Mutating a minibinder against bacterial translation initiation factor IF-3

The surface that this binder covers on bacterial translation initiation factor IF-3 is a patch of strands and loops, together with a nearby helix rich in basic side chains. The binder is a 79-residue miniprotein with three helices.

Target sequence: MTKGKEKSVRVNEEIRVPLVRVITDEGDQLGVLKIEEALDKATEMGRDLVEVSPTADPPVCRIMDYGKFKYQQAKKRQEAKKRQTVILIKEVKLRPKTEAHDVETKLKHVMRFLDEGNKVKISVVFRGREITHPELGLSVLRDIVVRIGDTAIIEVEPRLEGRAMTMMVAPKAEKSA

Starting binder sequence: SEEALAFVEEMRILGEWMAEGGAEESQEDTVDRILDTVEDVLYDLDEPEAFAAGVARLRSLQEELLRKWDAAVEARRNQ

The predicted pose of the binder on its target:
Amino acid sequence: MTKGKEKSVRVNEEIRVPLVRVITDEGDQLGVLKIEEALDKATEMGRDLVEVSPTADPPVCRIMDYGKFKYQQAKKRQEAKKRQTVILIKEVKLRPKTEAHDVETKLKHVMRFLDEGNKVKISVVFRGREITHPELGLSVLRDIVVRIGDTAIIEVEPRLEGRAMTMMVAPKAEKSA
Amino acid sequence: SEEALAFVEEMRILGEWMAEGGAEESQEDTVDRILDTVEDVLYDLDEPEAFAAGVARLRSLQEELLRKWDAAVEARRNQ
């Protein structure tokens, strides 16, 4: 995982645009508000106005506790650092109705990981009612097996694990690490 | 570029917040696709053409999300 630097998030008076889309701490989408109205709303709630998507037009802001945000970001970075070891098992996720372009991207990643000597856990993740049709996940995984061909072996056959259909593949020949 | 990486991080943060309860049902698939695309783009950092294509896909998903946002707000106004 890359250890890039976090960019500064603009809050409250640092936000210098006339209009913003506002989402509240409770998830209510208020639509487009004048910046003055958005700031007043945040103050009424005892929170901050945090610019979460500056590139949107108008920018998206969330009313939230900025201190809590900074704490959560630092905690996520700490948890990510615990996983810095050489990875022997990589994970690639797909959806039951993954488009051909997305399948190509995912397959490219699977093949690269295998070429590097890693095992790959391939998961088809179901959302909502998709779980009632697990055969779609199995179909996706079988297609992947066909496209991988002789370059890998199946260590774990497809099986449903919670809300995902999962299989494990391994490189056919030993690779330098 | 630094601008493209900043955009990817922006979309990661937005997607994570909406996945935590900010997204309406009609927006959930788009949020999931945003987060999935962010992961793919980060795997493609050393492949300039694939990275650029992924960033463009993220821009398209952002626009889709904003359209669904605006539609949800409009629907509530009509009730």

At the outset, binder helices 1 and 3 meet the target's strands and loops around R21, Q29 and S53 to A56, while helix 2 faces target K106, H109 and R112. Nothing here is measured in a lab: the structures and the effects of the mutations are all computed. Each variant is built on, and compared with, the best design so far, called the template. Mutations always refer to binder residues.

1. What happens with W17->I/G21->D, both in helix 1? Prediction: the pair is expected to enhance affinity greatly. W17 rests on target R62, whereas the smaller I17 reaches both R62 and V52. G21 only grazes target G27, but D21 lies against I23 and G27 and forms a salt bridge with R62. Binder R12, I13 and L14 also gain contacts, with target Q73, F69 and S53 respectively, although binder G22 loses its backbone hydrogen bond to target Q29. Removing the bulky ring may let helix 1 settle closer, but this variant cannot divide the credit between the mutations. It becomes the template.

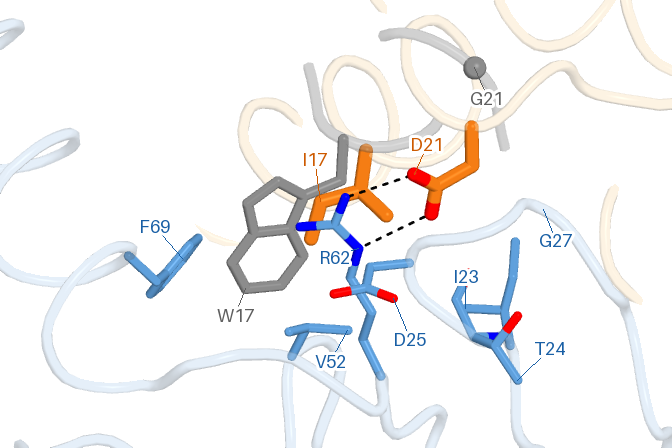
W17->I/G21->D near target I23, G27, V52 and R62, with old side chains in gray, new ones in orange and target residues in blue. Each close-up shows one of several predicted models, with close polar atoms joined by dashes; some don't hold up in repeat predictions, and the text doesn't count them.

2. How does the complex respond to D21->G in helix 1 with E28->A in helix 2? Prediction: affinity is expected to stay about the same. Glycine gives up the salt bridge to target R62 and the contact with I23, while the hydrogen bond from binder G22 to target Q29 returns. E28 has no steady partner, and A28 merely brushes target R127. Since undoing G21->D costs so little, W17->I probably accounts for most of the earlier gain. The template stays.

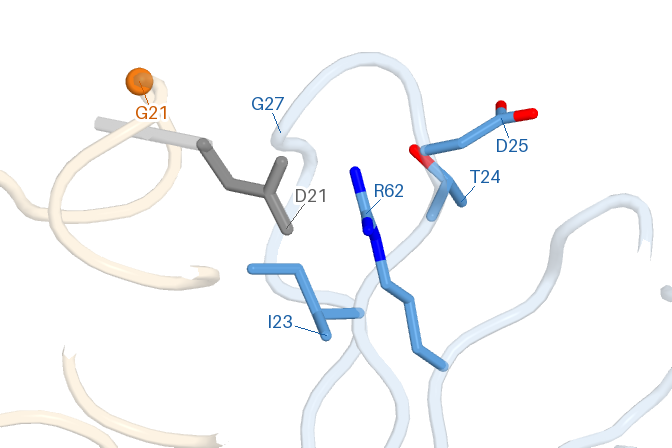
D21->G beside target I23, G27 and R62.

3. What follows from E10->V/D70->E, in helices 1 and 3? Prediction: these mutations are predicted to destabilize the complex severely. The variant has no reliable placement on the target, so its contacts cannot be read. In the template, E10 lies along target S53, P54 and T55, hydrogen bonding to S53 and to both the side chain and backbone of T55. Valine cannot make these bonds. D70 pairs with target R21, and the longer glutamate keeps the charge but might fit differently. Losing E10 seems the likelier cause, though neither change is isolated. Both are dropped.

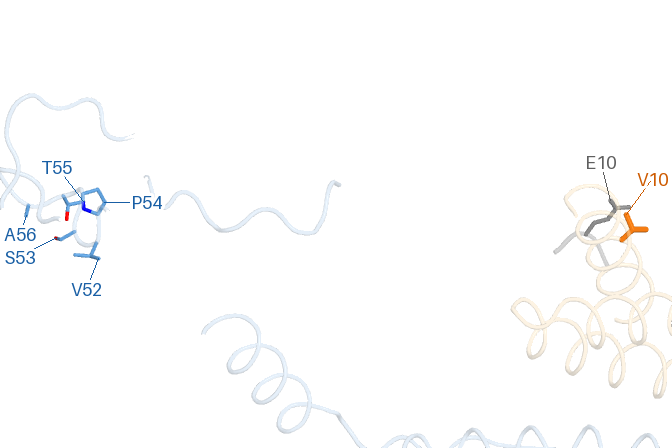
E10->V at the target segment from V52 to A56.

4. What about I17->K in helix 1 with E47->L in the loop after helix 2? Prediction: a large reduction in affinity is expected. K17 loses the contact with target V52 and brings a positive charge close to target R62, a likely source of repulsion. L47 still touches target R112, but the salt bridges that E47 makes with K108 and R112 are gone. Binder D46 picks up a bridge to target R112, apparently too little to compensate. Either mutation could be responsible, and neither is kept.

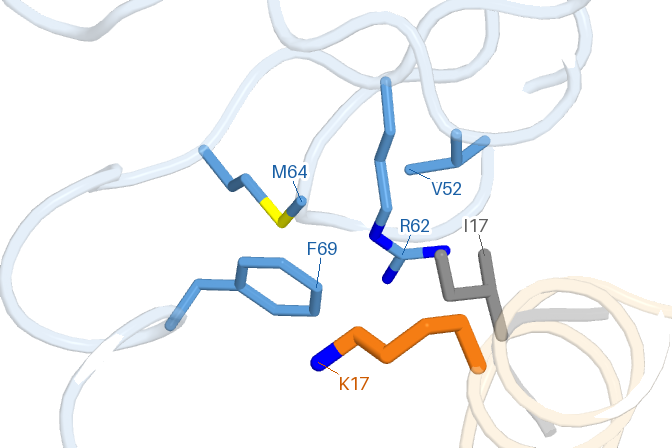
I17->K among target V52, R62, M64 and F69.

5. Does A6->E/S60->E, in helices 1 and 3, shift the balance? Prediction: the complex is predicted to be about as stable as before. Neither original residue has a steady contact with the target. E6 forms a salt bridge with target K7, while E60 finds no partner. Elsewhere, binder D36 loses its bridge to target K106 and binder D32 leaves target R127. The gain and losses may cancel, or these ion pairs may simply be worth little in water. The template is unchanged.

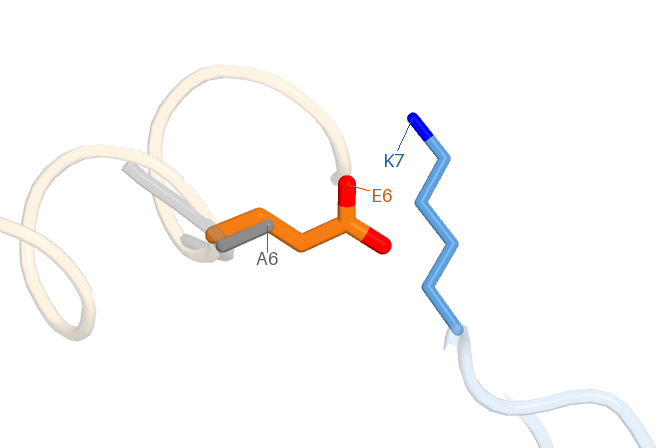
A6->E next to target K7.

6. Where does E16->L in helix 1 with Q27->W in helix 2 lead? Prediction: this variant is expected to reduce affinity. E16 forms a salt bridge with target K76, and leucine has no lasting contact to offer in its place. Q27 hydrogen bonds to target Q29, whereas tryptophan only leans on it. Both target partners are polar, so greasy side chains plausibly suit them less well, though the share of each mutation is unknown. The variant is set aside.

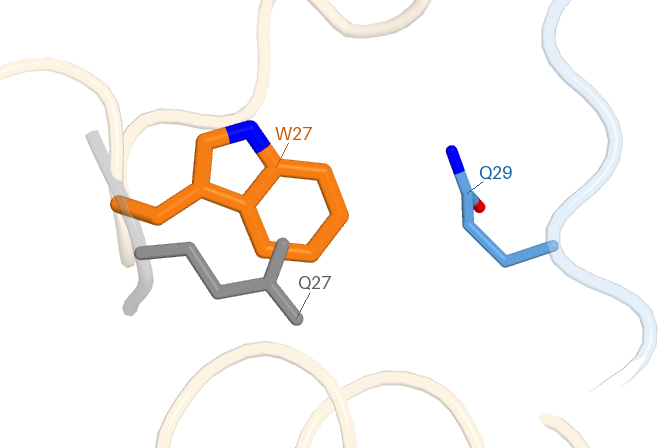
Q27->W beside target Q29.

7. What is the effect of L14->M/L66->E, in helices 1 and 3? Prediction: the complex is predicted to be strongly destabilized. M14 touches target S53 and V60 just as leucine does. E66 keeps the contacts of L66 with target R21 and A56, and even adds a salt bridge to R21 and a hydrogen bond to the backbone of D57. The contacts alone therefore do not explain the result. One possibility is that stripping water from a carboxylate at this packed site costs more than the new bonds repay, although methionine could also contribute. Both leucines remain.

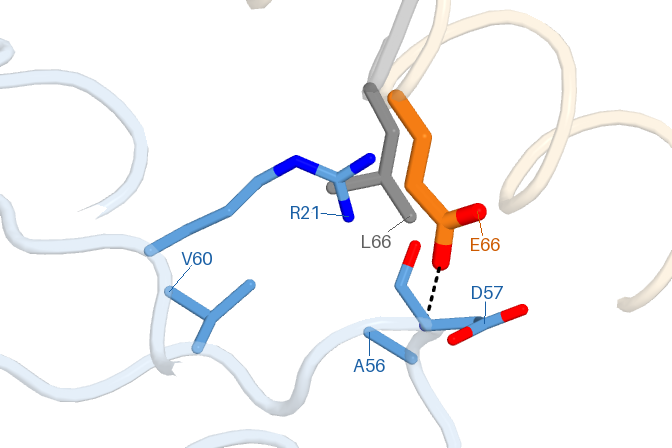
L66->E among target R21, A56, D57 and V60.

8. How does M18->F in helix 1 fare alongside R33->E in helix 2? Prediction: together they are expected to enhance affinity. M18 only skims target I23 and Q29, while F18 sits against I23, a natural nonpolar partner for an aromatic ring. Position 33 has no steady target contact in either form, and binder Y43 loses its contact with target H109. Better packing at position 18 is a reasonable explanation, but the charge reversal at 33 might also help from a distance, since helix 2 faces a basic surface. Both mutations enter the template.

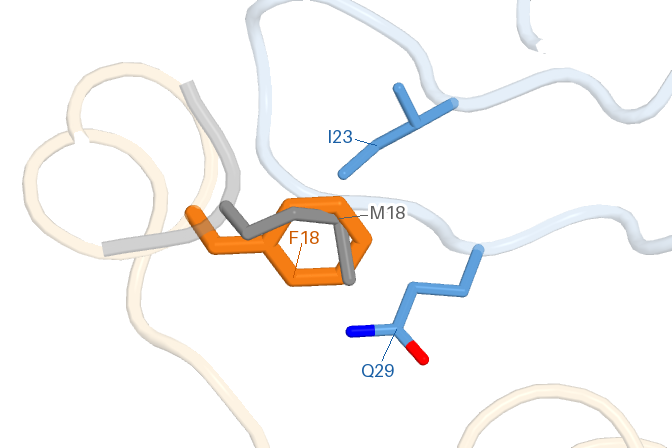
M18->F near target I23 and Q29.

9. What does E10->Q/I13->D do to helix 1? Prediction: the pair is predicted to destabilize the complex. Q10 keeps the hydrogen bonds to target T55 but loses the one to S53, along with its negative charge. I13 lies on target F69, whereas D13 leaves that ring and only just reaches Q73. Binder R12 also loses its hydrogen bond to target Q73. A weaker polar anchor and a lost hydrophobic contact could each account for the decline. Neither mutation is carried forward.

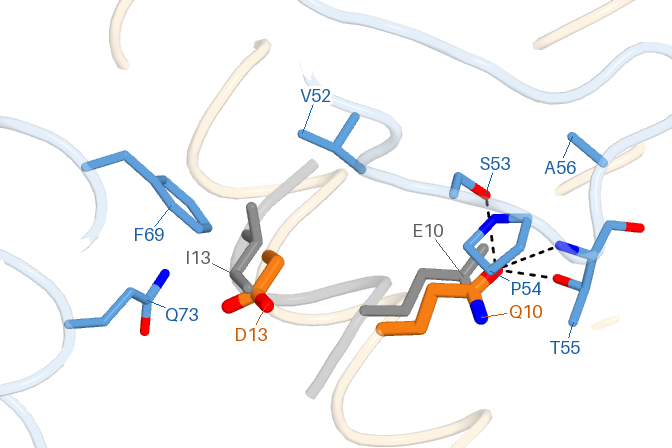
E10->Q/I13->D with target S53, P54, T55, F69 and Q73.

10. And E10->S/D21->H, also within helix 1? Prediction: affinity is expected to be reduced. Serine can hydrogen bond, but it seems too short here, making only glancing contact with target V52, S53 and P54. H21 gives up the salt bridge to target R62 and hovers near D25, E26 and G27. Further away, binder D44 and E47 lose their bonds to target H109 and R112. Because glycine is tolerated at position 21, suspicion falls mainly on S10, though histidine may carry its own cost. The template holds.

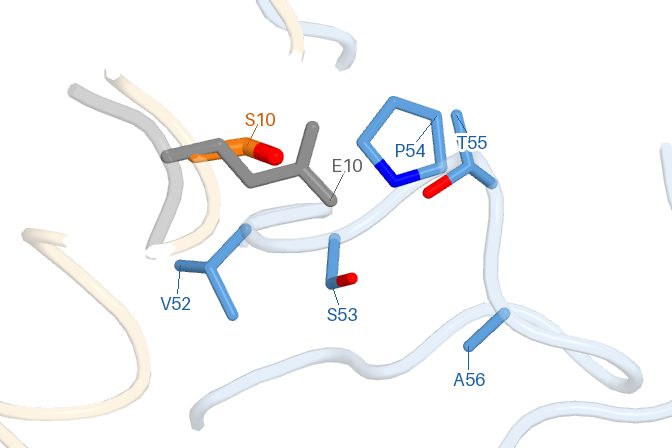
E10->S facing target V52 to A56.

11. What comes of D21->A in helix 1 with E47->K in the loop? Prediction: no appreciable change in affinity is expected. A21 stays against target G27 but cannot pair with R62. K47 replaces a salt bridge to target R112 with a close approach of like charges, and binder D44 loses its hydrogen bond to target H109. Both salt bridges thus appear dispensable. This tolerance at position 47 also points to I17->K as the main liability in variant 4. The template is retained.

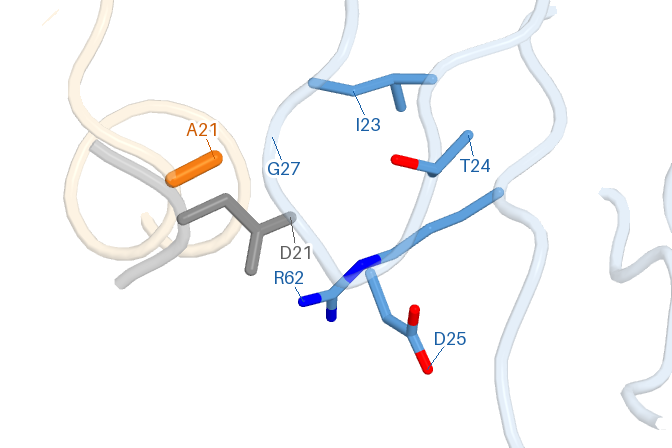
D21->A near target I23, G27 and R62.

12. How do E10->Q/D21->A behave in combination? Prediction: they are predicted to destabilize the complex. Here Q10 only rests on target P54, with no hydrogen bonds to S53 or T55. A21 loses the bridge to target R62 and makes faint contact with E26 and G27. Since D21->A is tolerated in variant 11, glutamine is the probable cause. It is almost the same shape as glutamate, which suggests that the charged carboxylate matters as an acceptor for the target's hydroxyl and backbone groups. The variant is not adopted.

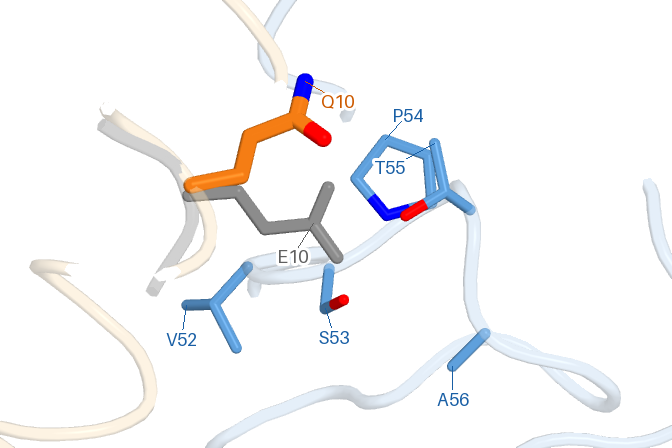
E10->Q alongside target S53, P54 and T55.

13. What results from D21->G in helix 1 with V55->I in helix 3? Prediction: the stability of the complex is predicted to be essentially unchanged. Once more, glycine loses the salt bridge to target R62 while binder G22 regains its backbone hydrogen bond to target Q29, a trade that may roughly balance. Binder position 55 has no steady target contact as either valine or isoleucine. The template stays as it is.

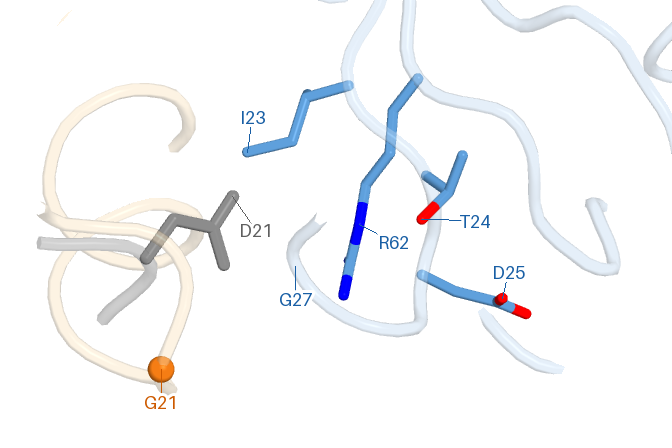
D21->G with target I23, D25, G27 and R62.

14. What should we expect from E39->V/Q62->L, in helices 2 and 3? Prediction: this pair is expected to reduce affinity. E39 lies against target K93 and forms a salt bridge with it, while valine makes no lasting contact. Binder Q62 hydrogen bonds to target S53 and T55, the same residues that binder E10 holds. L62 touches target T55 and A56 but cannot bond to the hydroxyl groups. Either loss of polar pairing could explain the drop, and both mutations are discarded.

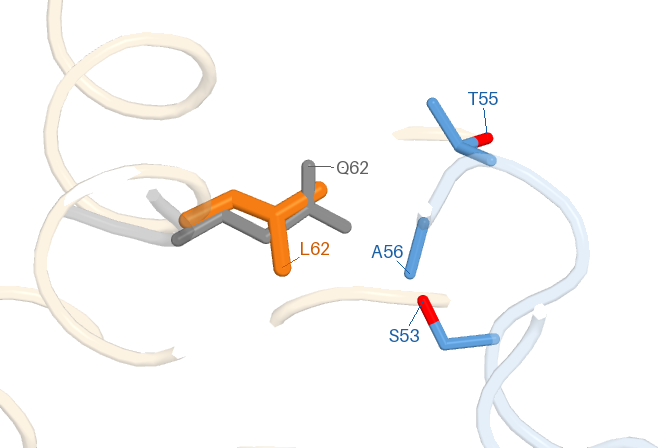
Q62->L beside target S53, T55 and A56.

15. How does E10->A/L66->E, in helices 1 and 3, play out? Prediction: severe destabilization of the complex is predicted. The variant cannot be placed on the target with confidence, so any explanation rests on the template's contacts. Alanine cannot supply the hydrogen bonds of E10 to target S53 and T55, and glutamate replaces the leucine lying on target R21 and A56. Changes at both positions accompany earlier losses, so both probably contribute. The template is kept.

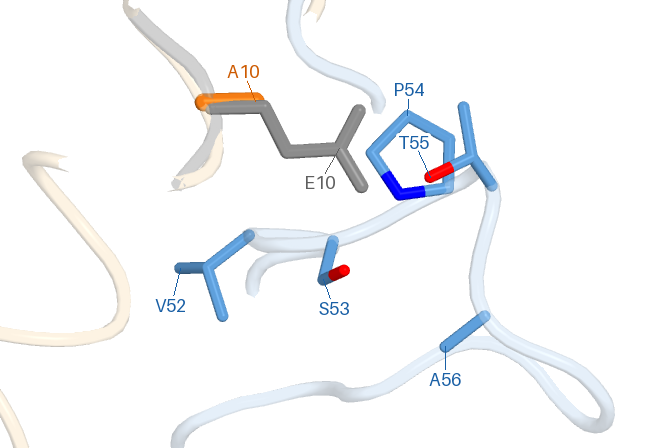
E10->A near target V52 to A56, with the variant laid onto the template's pose.

The best design overall is variant 8, which carries W17->I/M18->F/G21->D/R33->E. It has a confidently modelled interface and is expected to enhance affinity greatly over the starting binder.

Final binder sequence: SEEALAFVEEMRILGEIFAEDGAEESQEDTVDEILDTVEDVLYDLDEPEAFAAGVARLRSLQEELLRKWDAAVEARRNQ

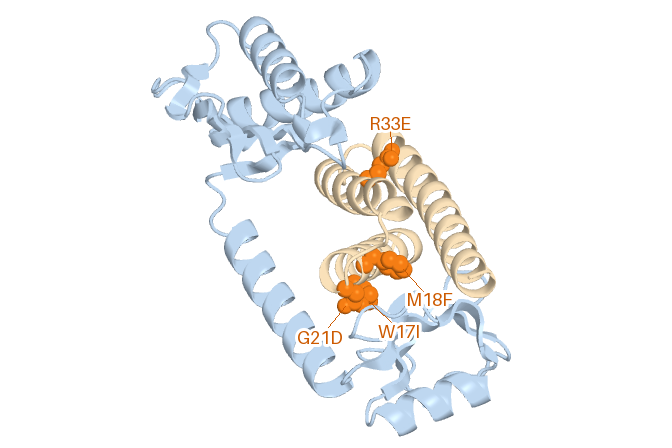
The whole final complex, with the target in pale blue, the binder in pale orange and the side chains that differ from the start as orange spheres.

What, then, does this target want from a binder? The predictions favor a polar anchor at target S53 and T55, supplied by binder E10 and supported by binder Q62. Every variant that replaces E10 does worse, even with glutamine, although each also carries a second mutation.

Around that anchor, the predictions favor nonpolar side chains: binder I13 on target F69, I17 on V52 and R62, F18 on I23, and L66 on R21 and A56. Binder W69 also spans the target's strands, but its importance is untested. Charges at binder positions 13, 17 and 66 are best avoided, even where a new salt bridge forms. So are hydrophobic replacements for the polar binder residues E16, Q27, E39 and Q62, on the evidence of paired mutations. The salt bridges from binder D21 and E47 appear optional, and binder position 21 accepts glycine or alanine with little change in predicted affinity.